# Reshaping an antibody interface against a DUF86 domain protein

An aspartate, the first of an adjacent pair, sits on a helix in the middle of this binding site, amid a mix of acidic and nonpolar side chains. The target is a DUF86 domain-containing protein, and the binder is an antibody Fv. None of these antibodies has been made or assayed: structures and binding outcomes alike are computed.

Target sequence: MNDRDLTILKKMIRYADEIEWTIEKMNLDFEMFESDFIAKNAIAMCILQIGELVGKLTEETKKKYNKMPWKDIRSIRNIAAHNYGELDNEVLWETVTDDIPKLKDYCENILSENNN

Starting antibody: VH: EVQLLESGGGLVQPGGSLRLSCAASGFTVSDYSMSWVRQAPGKGLEWVSSIKIHNGKTYYADSVKGRFTISRDNSKNTLYLQMNSLRAEDTAVYYCARRKLFFFYSEDDFEVWGQGTTVTVSS VL: QAVLTQPASLSASPGASASLTCTLRSGINVENKLIYWYQQKPGSPPQYLLRYLSDSDKQQGSGVPSRFSGSKDASANAGILLISGLQSEDEADYYCMILHSGGEVFGGGTKLTVL

The predicted pose of the binder on its target:
């Protein structure tokens, strides 16, 4: 795997960590998340960045790690961006509480296999 | 093979307590969002409680809040539902489920339900 | 006011199609909701069938035949489960579910009879 793809995966992990830290720092539950536009905007930006970073990965890497749901991860940007005026807060909350940790685990496993 | 097996149901008087267990095999219980869903005789499905991947945060239906506690024991790969102050309306079959409520999925992340365990609250 | 409303029963002939509706309460816009569908046969646990947000964001459950599909009727504020080519084995209870107020909410279920 080339060094650029490794750097992209590390950045994806960093954004996932920022989401988790935001939830923990603010002690968010769903009701607070639904009403706090500052928290929503911070988390939505991290999600957008993760989706953009997937778009920069080489096709070679995506083929090698084809168990990763690259298409779905890339589409997460659309949920944050296209539902902007009418965000489905329950879907976004599910994404940050379940999907983002799963994504982080995938990226960490890939880095471990490449001695990083 | 991915499987879930509930146990711990039985007959209990109103005000009593039970602890339900859901033994998981073929996967690690802490890697998934897990739920308890119940079904009263002749009635529909009612969500009871969930435990999420992130920090194991827990969520409860209003009808059970303050009386029921969901937890997991990773060393035993088991999900629990502690039910206190039981009422007649808690009479149901209780299912545990590995949920597929997230967007990032592979064919290995399919949703799985246990066979259920019956709780009867009767005076 | 129930969050999700499903008709109690529906009948259809083998080989025909059945259209099962799941109507959301006023104030919840079906266009923004991911609708989950479950099948339950007597004496058995529920089985996940599929979920539907839009034609570009949908997912079939593992081993679920393609004759099961989801859609939405925005004018009725309803999710729809379409079962085409009905078989006798499709006779079951069908539940819709959405994520709402930080939890899961099921509809009351529809008993589908295949005559």
């Amino acid at each position: 795997m080339n060094d650029r793809d490794l750097t992209i995966l590390k950045k994806m992990i960093r954004y996932a960590d920022e989401i988790e830290w935001t939830i923990e720092k603010m002690n968010l539950d769903f009701e607070m998340f639904e009403s706090d536009f500052i928290a929503k905007n911070a988390i939505a930006m991290c999600i957008l960045q993760i989706g953009e970073l997937v778009g920069k990965l080489t096709e070679e890497t995506k083929k090698k790690y084809n168990k990763m749901p690259w298409k779905d991860i890339r589409s997460i940007r659309n949920i944050a961006a296209h539902n902007y005026g009418e965000l489905d807060n329950e879907v976004l909350w599910e994404t940050v509480t379940d999907d983002i940790p799963k994504l982080k685990d995938y990226c960490e496993n890939i880095l471990s296999e490449n001695n990083n | 093979e991915v499987q879930l097996l509930e146990s711990g149901g039985g007959l209990v008087q109103p005000g009593g307590s039970l602890r339900l267990s859901c033994a998981a095999s073929g996967f690690t219980v802490s890697d998934y969002s897990m739920s308890w869903v119940r079904q009263a005789p002749g009635k529909g499905l009612e969500w009871v409680s969930s435990i999420k991947i992130h920090n194991g945060k827990t969520y409860y239906a209003d009808s059970v809040k303050g009386r029921f506690t969901i937890s997991r024991d990773n060393s035993k790969n088991t999900l629990y539902l502690q039910m206190n102050s039981l009422r007649a309306e808690d009479t149901a079959v209780y299912y545990c489920a590995r949920r597929k409520l997230f967007f990032f999925y592979s064919e290995d992340d399919f949703e799985v339900w246990g066979q259920g365990t019956t709780v009867t609250v009767s005076s | 006011q129930a969050v999700l409303t499903q008709p109690a029963s529906l009948s259809a002939s083998p080989g025909a199609s059945a259209s099962l509706t799941c109507t959301l309460r006023s104030g919840i816009n079906v266009e923004n909701k991911l609708i989950y569908w479950y099948q339950q046969k007597p004496g058995s646990p529920p089985q996940y069938l599929l979920r539907y947000l839009s034609d570009s964001d949908k997912q079939q459950g593992s081993g679920v035949p393609s004759r099961f599909s989801g859609s939405k009727d925005a004018s009725a504020n309803a999710g729809i489960l379409l079962i085409s080519g009905l078989q006798s084995e499709d006779e079951a209870d069908y539940y819709c579910m959405i994520l709402h107020s930080g939890g899961e909410v099921f509809g009351g279920g529809t008993k589908l009879t295949v005559l």

Residues are numbered sequentially along each chain, not by an antibody convention. Each mutant is built on and compared with the template, meaning the best design so far.

## Mutant 1: heavy-chain K52N and D109I

Heavy-chain K52, in CDR-H2, forms salt bridges with target E94 and D98, while heavy-chain D109, in CDR-H3, pairs with target K102. For the K52N and D109I variant, we'd expect binding to be far weaker than the template's.

No reliable bound structure emerges. Losing complementary charges is a plausible cause, though the changes cannot be judged separately. The template stays.

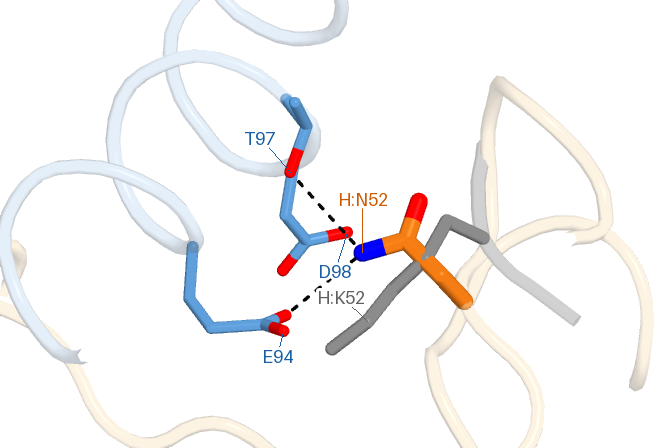
Heavy-chain K52N, with the old side chain in gray, the new one in orange and target E94, T97 and D98 in blue. The close-ups each come from a single predicted structure, whose polar contacts are dashed; the discussion ignores those that don't recur across predictions.

## Mutant 2: heavy-chain K57L and F104K

Heavy-chain K57, in CDR-H2, hydrogen-bonds to the backbone of target L28. Heavy-chain F104, in CDR-H3, lies against target P69, D72, I73, I76, D99 and L103, with a backbone hydrogen bond to D99. Provided K57L and F104K are present, the binder's hold is predicted to tighten greatly.

The new leucine only grazes target W93 and T97, and the lysine makes a backbone hydrogen bond to target D72. Their neighbors shift: heavy-chain F103 takes over much of the surface F104 covered, heavy-chain Y105 gains target K102 and Y106, and heavy-chain S33 loses its hydrogen bond to target D98. A better-seated CDR-H3 may explain the gain, but neither change can be credited alone. Both enter the template.

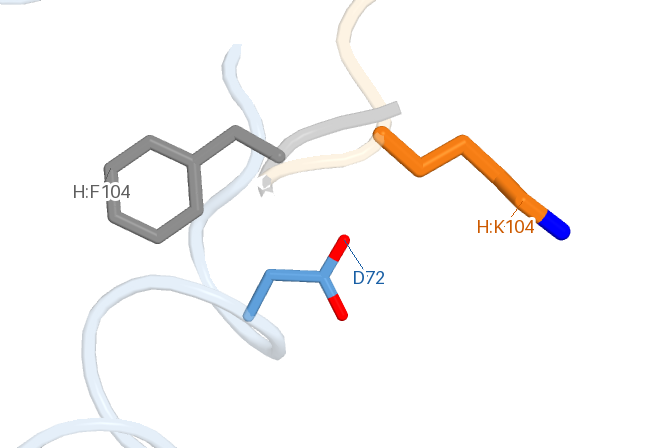
Heavy-chain F104K beside target D72, with the old binder laid onto the new pose.

## Mutant 3: heavy-chain L101Y

Heavy-chain L101, in CDR-H3, rests against target D98 and K102. Here's my read on L101Y: probably a large loss in predicted affinity.

Tyrosine keeps those partners and adds target D99, but heavy-chain F103 loses target T95. The larger ring may nudge the loop out of place, so an added contact need not help. Leucine stays.

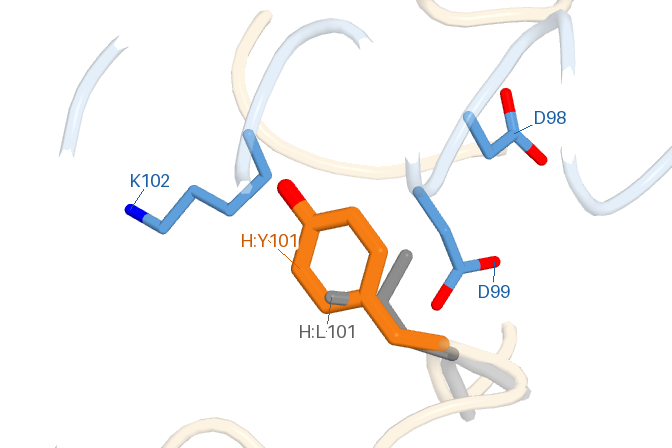
Heavy-chain L101Y with target D98, D99 and K102.

## Mutant 4: heavy-chain K104Y and light-chain N32W

Heavy-chain K104 has its backbone hydrogen bond to target D72, and light-chain N32, in CDR-L1, just brushes target E86 and D88. According to the prediction, K104Y with N32W makes the binder much worse at holding the target.

Tyrosine preserves the backbone bond, tryptophan finds no lasting partner, and heavy-chain D108 gains a salt bridge with target K67. These contacts do not explain the drop. Neither change is kept.

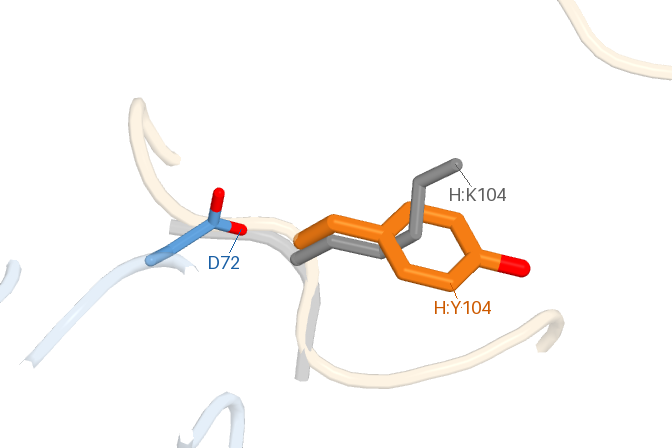
Heavy-chain K104Y beside target D72.

## Mutant 5: heavy-chain F103R

Heavy-chain F103 nestles among target P69, D72, I73, I76, T95 and D99, with a backbone hydrogen bond to D99. For the F103R variant, we'd expect weaker binding than the template's.

Arginine lies against target I79 instead. Heavy-chain Y105 trades target P69 and K102 for D72, heavy-chain K52 loses its salt bridge to target E94, and heavy-chain D31 gains one to target K102. Despite the acids nearby, the patch under the phenylalanine seems to prefer a nonpolar ring to a positive charge. The template is unchanged.

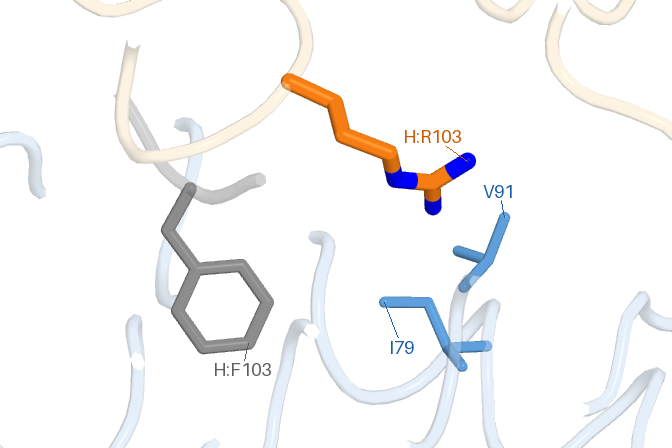
Heavy-chain F103R with target I79 and V91, the old binder laid onto the new pose.

## Mutant 6: heavy-chain L101P and Y105S

Heavy-chain L101 touches target D98 and K102. Farther along CDR-H3, Y105 covers target P69, K102 and Y106 and hydrogen-bonds to the backbone of target D99. With L101P and Y105S present, the modelled hold loosens sharply.

Proline retains only target K102, and serine only target P69. Smaller side chains probably leave this surface poorly covered, and proline may also strain the loop. Both changes are dropped.

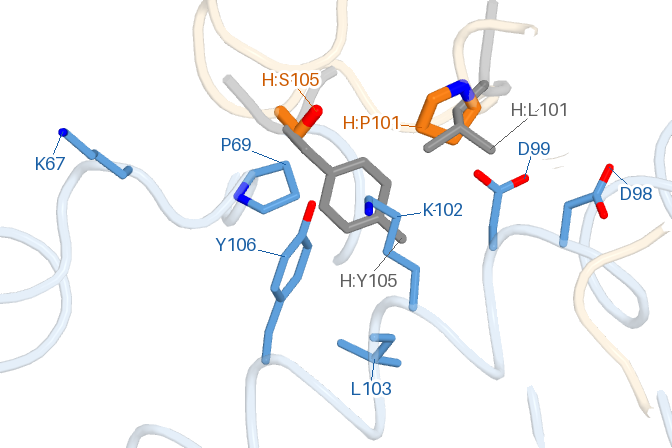
Heavy-chain Y105S and L101P with target residues including P69, D98, D99, K102 and Y106.

## Mutant 7: heavy-chain I53W and Y105P

Heavy-chain I53, in CDR-H2, fits against target D98 and P101, with a backbone hydrogen bond to D98. Heavy-chain Y105 spans target P69, K102 and Y106. My read on I53W with Y105P: probably a steep loss in computed affinity.

The complex cannot be modelled with confidence. Tryptophan might crowd the target helix, and proline removes the tyrosine's ring and hydroxyl, so either could be responsible. The template stands.

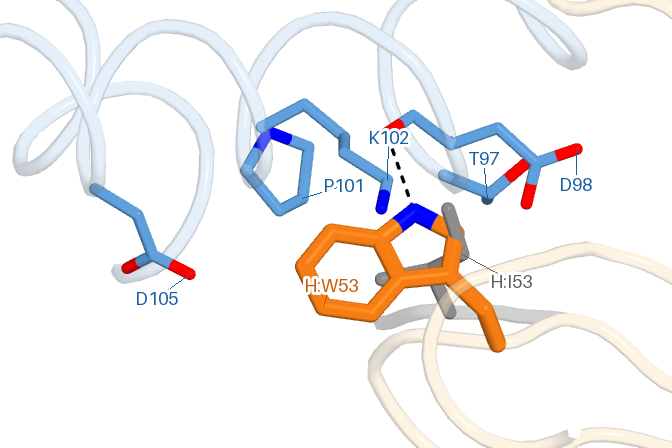
Heavy-chain I53W with target T97, D98, P101, K102 and D105.

## Mutant 8: heavy-chain Y105R

Here heavy-chain Y105 changes alone, putting in play its packing with target P69, K102 and Y106 and its bond to target D99. According to the prediction, Y105R makes the binder far worse at holding the target.

Arginine keeps only target P69. An aromatic ring can lie along the hydrocarbon stem of target K102, whereas arginine brings a like charge and probably fits less snugly. Tyrosine stays.

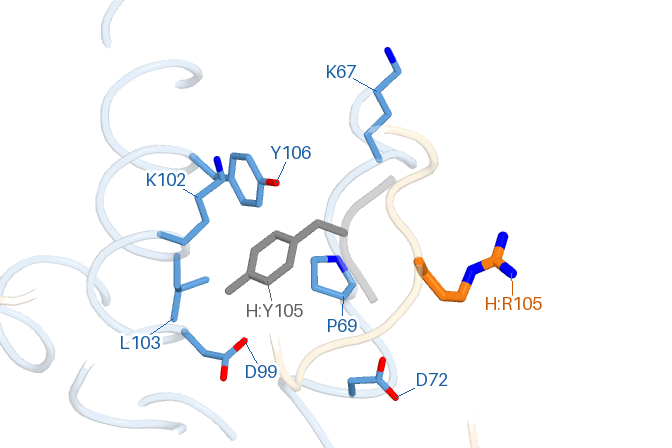
Heavy-chain Y105R with target residues including K67, P69, D99, K102 and Y106.

## Mutant 9: heavy-chain H54F

Heavy-chain H54, in CDR-H2, contacts target E20, I23, E24 and T97, and shares a backbone-to-backbone hydrogen bond with T97. For the H54F variant, we'd expect binding on par with the template's.

Phenylalanine preserves all of this and also reaches target P101. Histidine's ring nitrogens therefore appear dispensable, but without a clear gain the template keeps histidine.

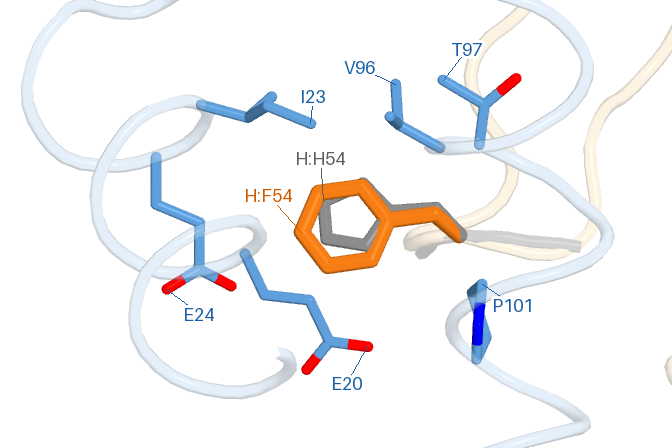
Heavy-chain H54F with target E20, I23, E24, V96, T97 and P101.

## Mutant 10: heavy-chain K52Q

Heavy-chain K52 pairs with target E94 and D98 and leans on target T97. Provided K52Q is present, the binder's hold is expected to loosen drastically.

The antibody has no dependable placement, so new contacts cannot be read. Glutamine, like the asparagine in mutant 1, is polar but neutral. This single change suggests that the acidic helix needs a positive partner here. Lysine stays.

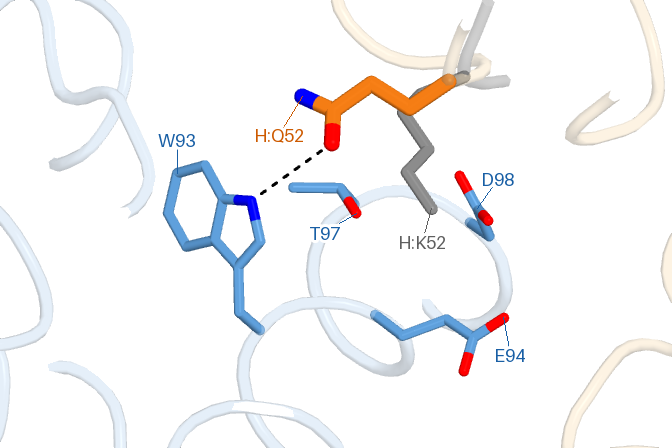
Heavy-chain K52Q with target W93, E94, T97 and D98.

## Mutant 11: heavy-chain H54S and Y105R

Heavy-chain H54 reaches from target T97 across to E20, I23 and E24, while heavy-chain Y105 covers target P69, K102 and Y106. Here's my read on H54S with Y105R: probably a large loss in modelled affinity.

Serine holds only target T97, and arginine touches target P69 and Y106 but not K102. Heavy-chain N55 loses its hydrogen bond to target E24, although heavy-chain L57 settles against target W93. Y105R is already costly alone, so serine's share is unclear. Neither is retained.

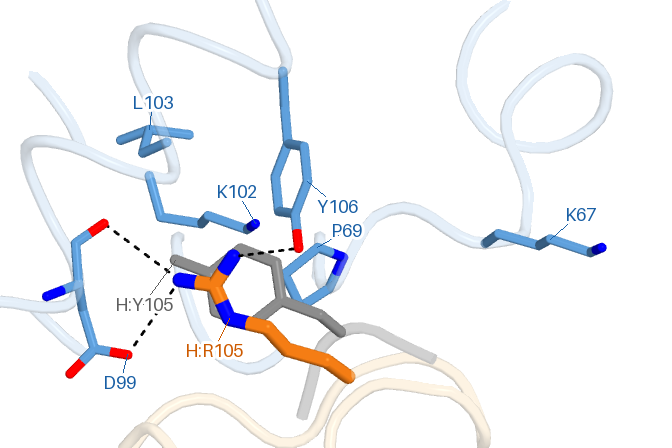
Heavy-chain Y105R with target K67, P69, D99, K102, L103 and Y106.

## Mutant 12: heavy-chain I53Y

Heavy-chain I53 sits against target D98 and P101, close enough for a backbone hydrogen bond to D98. The prediction is that I53Y makes the binder much worse at holding the target.

As with tryptophan in mutant 7, no trustworthy bound arrangement appears. The likely lesson is that a bulky ring lacks room so near the helix. Isoleucine stays.

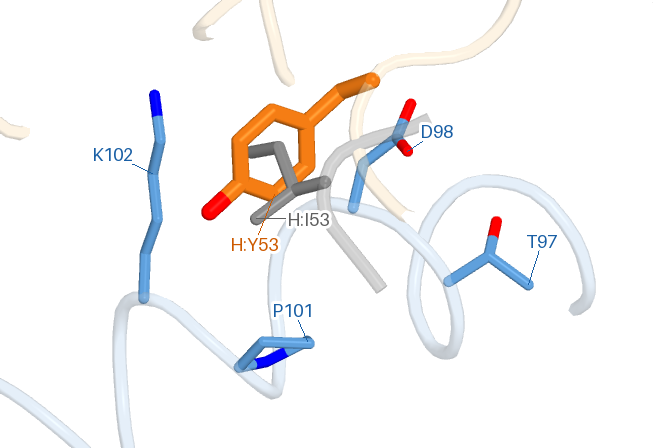
Heavy-chain I53Y with target T97, D98, P101 and K102.

## Mutant 13: heavy-chain F102K and F103W

Heavy-chain F102, in CDR-H3, touches target V91, and heavy-chain F103 fills the patch around target P69, I73 and I76. Each makes a backbone hydrogen bond to target D99. For the F102K and F103W variant, we'd expect weaker binding than the template's.

Those contacts survive, and tryptophan adds target I100 and L103, but heavy-chain Y105 loses target Y106. The larger ring may disturb the loop, or lysine may suit the nonpolar valine less well. The template keeps both phenylalanines.

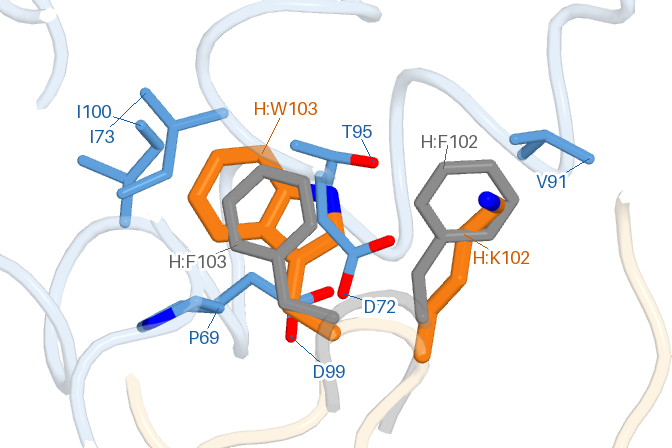
Heavy-chain F103W and F102K with target P69, D72, I73, V91, T95, D99 and I100.

## Mutant 14: heavy-chain H54L and Y105P

Heavy-chain H54 meets target E20, I23, E24 and T97, and heavy-chain Y105 lies across target P69, K102 and Y106. Provided H54L and Y105P are present, the predicted hold loosens.

Leucine keeps the backbone bond to target T97 and exchanges target E24 for P101. Proline makes no consistent contact, which makes it the likelier cause, although the pairing leaves that open. The template is unchanged.

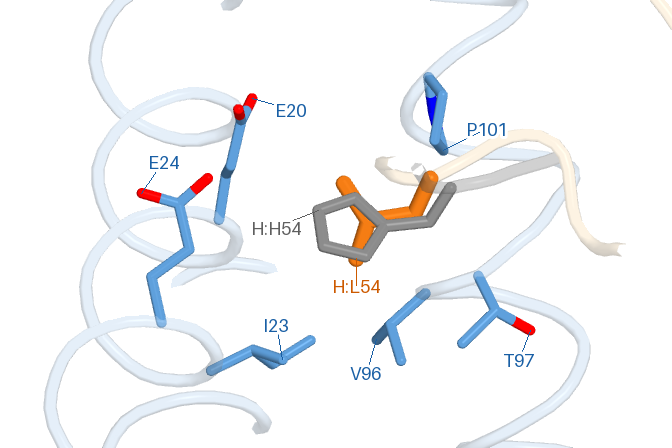
Heavy-chain H54L with target E20, I23, E24, V96, T97 and P101.

## Mutant 15: heavy-chain I53R and N55K

Heavy-chain I53 rests on target D98 and P101, and its CDR-H2 neighbor N55 hydrogen-bonds to target E24. My read on I53R with N55K: probably a major loss in predicted affinity.

Arginine ends up near the like charge of target K102, and the new lysine has no stable partner. Heavy-chain K52 loses target T97 and its salt bridge to D98, heavy-chain H54 loses target I23, and light-chain L53 picks up target I79. Repulsion or crowding may be displacing CDR-H2. Both changes are set aside.

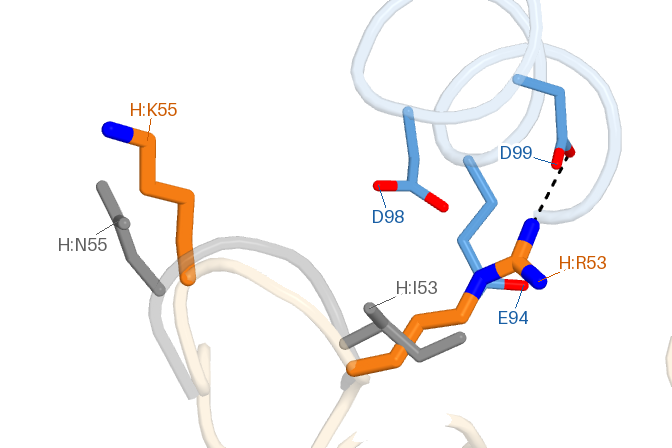
Heavy-chain I53R and N55K with target E94, D98 and D99, the old binder laid onto the new pose.

## Mutant 16: heavy-chain D31E

Heavy-chain D31, in CDR-H1, scarcely reaches target K102. According to the prediction, D31E makes the binder better at holding the target.

The glutamate residue forms a backbone hydrogen bond with target K102, despite lying near the like-charged target D105. Its extra methylene may allow a more comfortable geometry with the same charge. D31E joins the template.

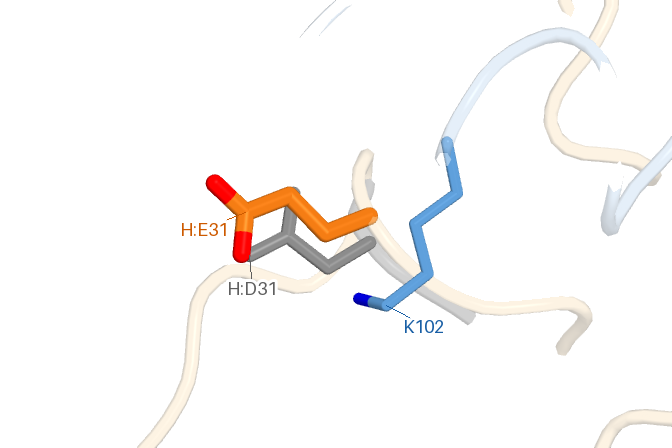
Heavy-chain D31E beside target K102.

## Mutant 17: heavy-chain H54L and N55R

Heavy-chain H54 touches target E20, I23, E24 and T97, while heavy-chain N55 hydrogen-bonds to target E24. For the H54L and N55R variant, we'd expect binding to be stronger than the template's.

Leucine lies against target E20, I23, T97 and P101 with the backbone bond intact. Arginine forms salt bridges with target E20 and E24, and heavy-chain Y105 gains target M68. Charge pairing beside nonpolar packing is a plausible explanation, though neither change is tested alone. Both are carried forward.

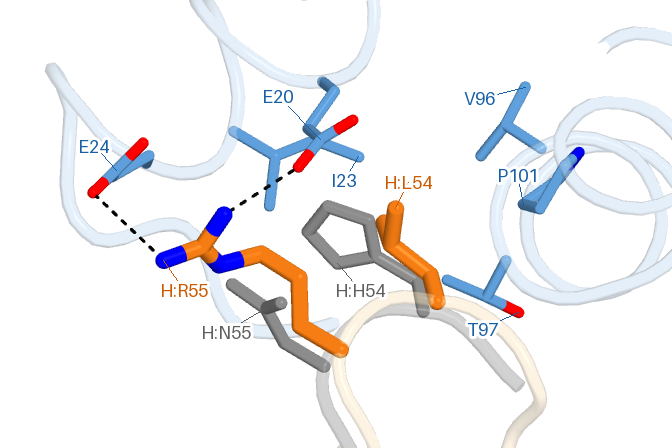
Heavy-chain H54L and N55R with target E20, I23, E24, V96, T97 and P101.

## The resulting design

Mutant 17 is the best overall, carrying heavy-chain D31E, H54L, N55R, K57L and F104K with an unchanged light chain. Its interface is modelled with confidence, and it is predicted to bind far better than the starting antibody.

Final sequence: VH: EVQLLESGGGLVQPGGSLRLSCAASGFTVSEYSMSWVRQAPGKGLEWVSSIKILRGLTYYADSVKGRFTISRDNSKNTLYLQMNSLRAEDTAVYYCARRKLFFKYSEDDFEVWGQGTTVTVSS VL: QAVLTQPASLSASPGASASLTCTLRSGINVENKLIYWYQQKPGSPPQYLLRYLSDSDKQQGSGVPSRFSGSKDASANAGILLISGLQSEDEADYYCMILHSGGEVFGGGTKLTVL

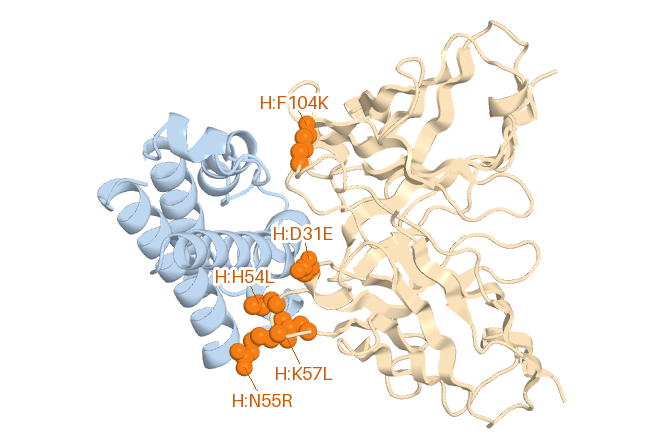
The whole final complex, with the target in pale blue, the binder in pale orange and side chains that differ from the start as orange spheres.

## What this target wants from a binder

In CDR-H2, the predictions favor positive charge placed directly opposite acids: heavy-chain K52 at target D98, and heavy-chain R55, alongside L54, at target E20 and E24. Between them, heavy-chain position 53 does best with compact, nonpolar isoleucine. Heavy-chain position 54 is more tolerant, accepting histidine, phenylalanine or leucine against target I23 and T97.

In CDR-H3, they favor closely fitted nonpolar and aromatic side chains around hydrogen bonds to target D99. Heavy-chain L101 covers target D98 and K102, heavy-chain F102 meets target I79 and V91, heavy-chain F103 fills the patch at target P69, I73 and I76, and heavy-chain Y105 spans target P69 and K102. Lysine is favored over an aromatic residue at heavy-chain position 104, though only paired changes support this. Around this core, heavy-chain E31 engages target K102, and the light chain contacts target D88, E90, V91 and E94.

The predictions disfavor neutralizing heavy-chain K52, putting large rings at heavy-chain positions 53 or 101, and replacing the rings of heavy-chain F103 or Y105. Although the site is acidic, they favor arginine where it can pair with a carboxylate without displacing a well-packed side chain.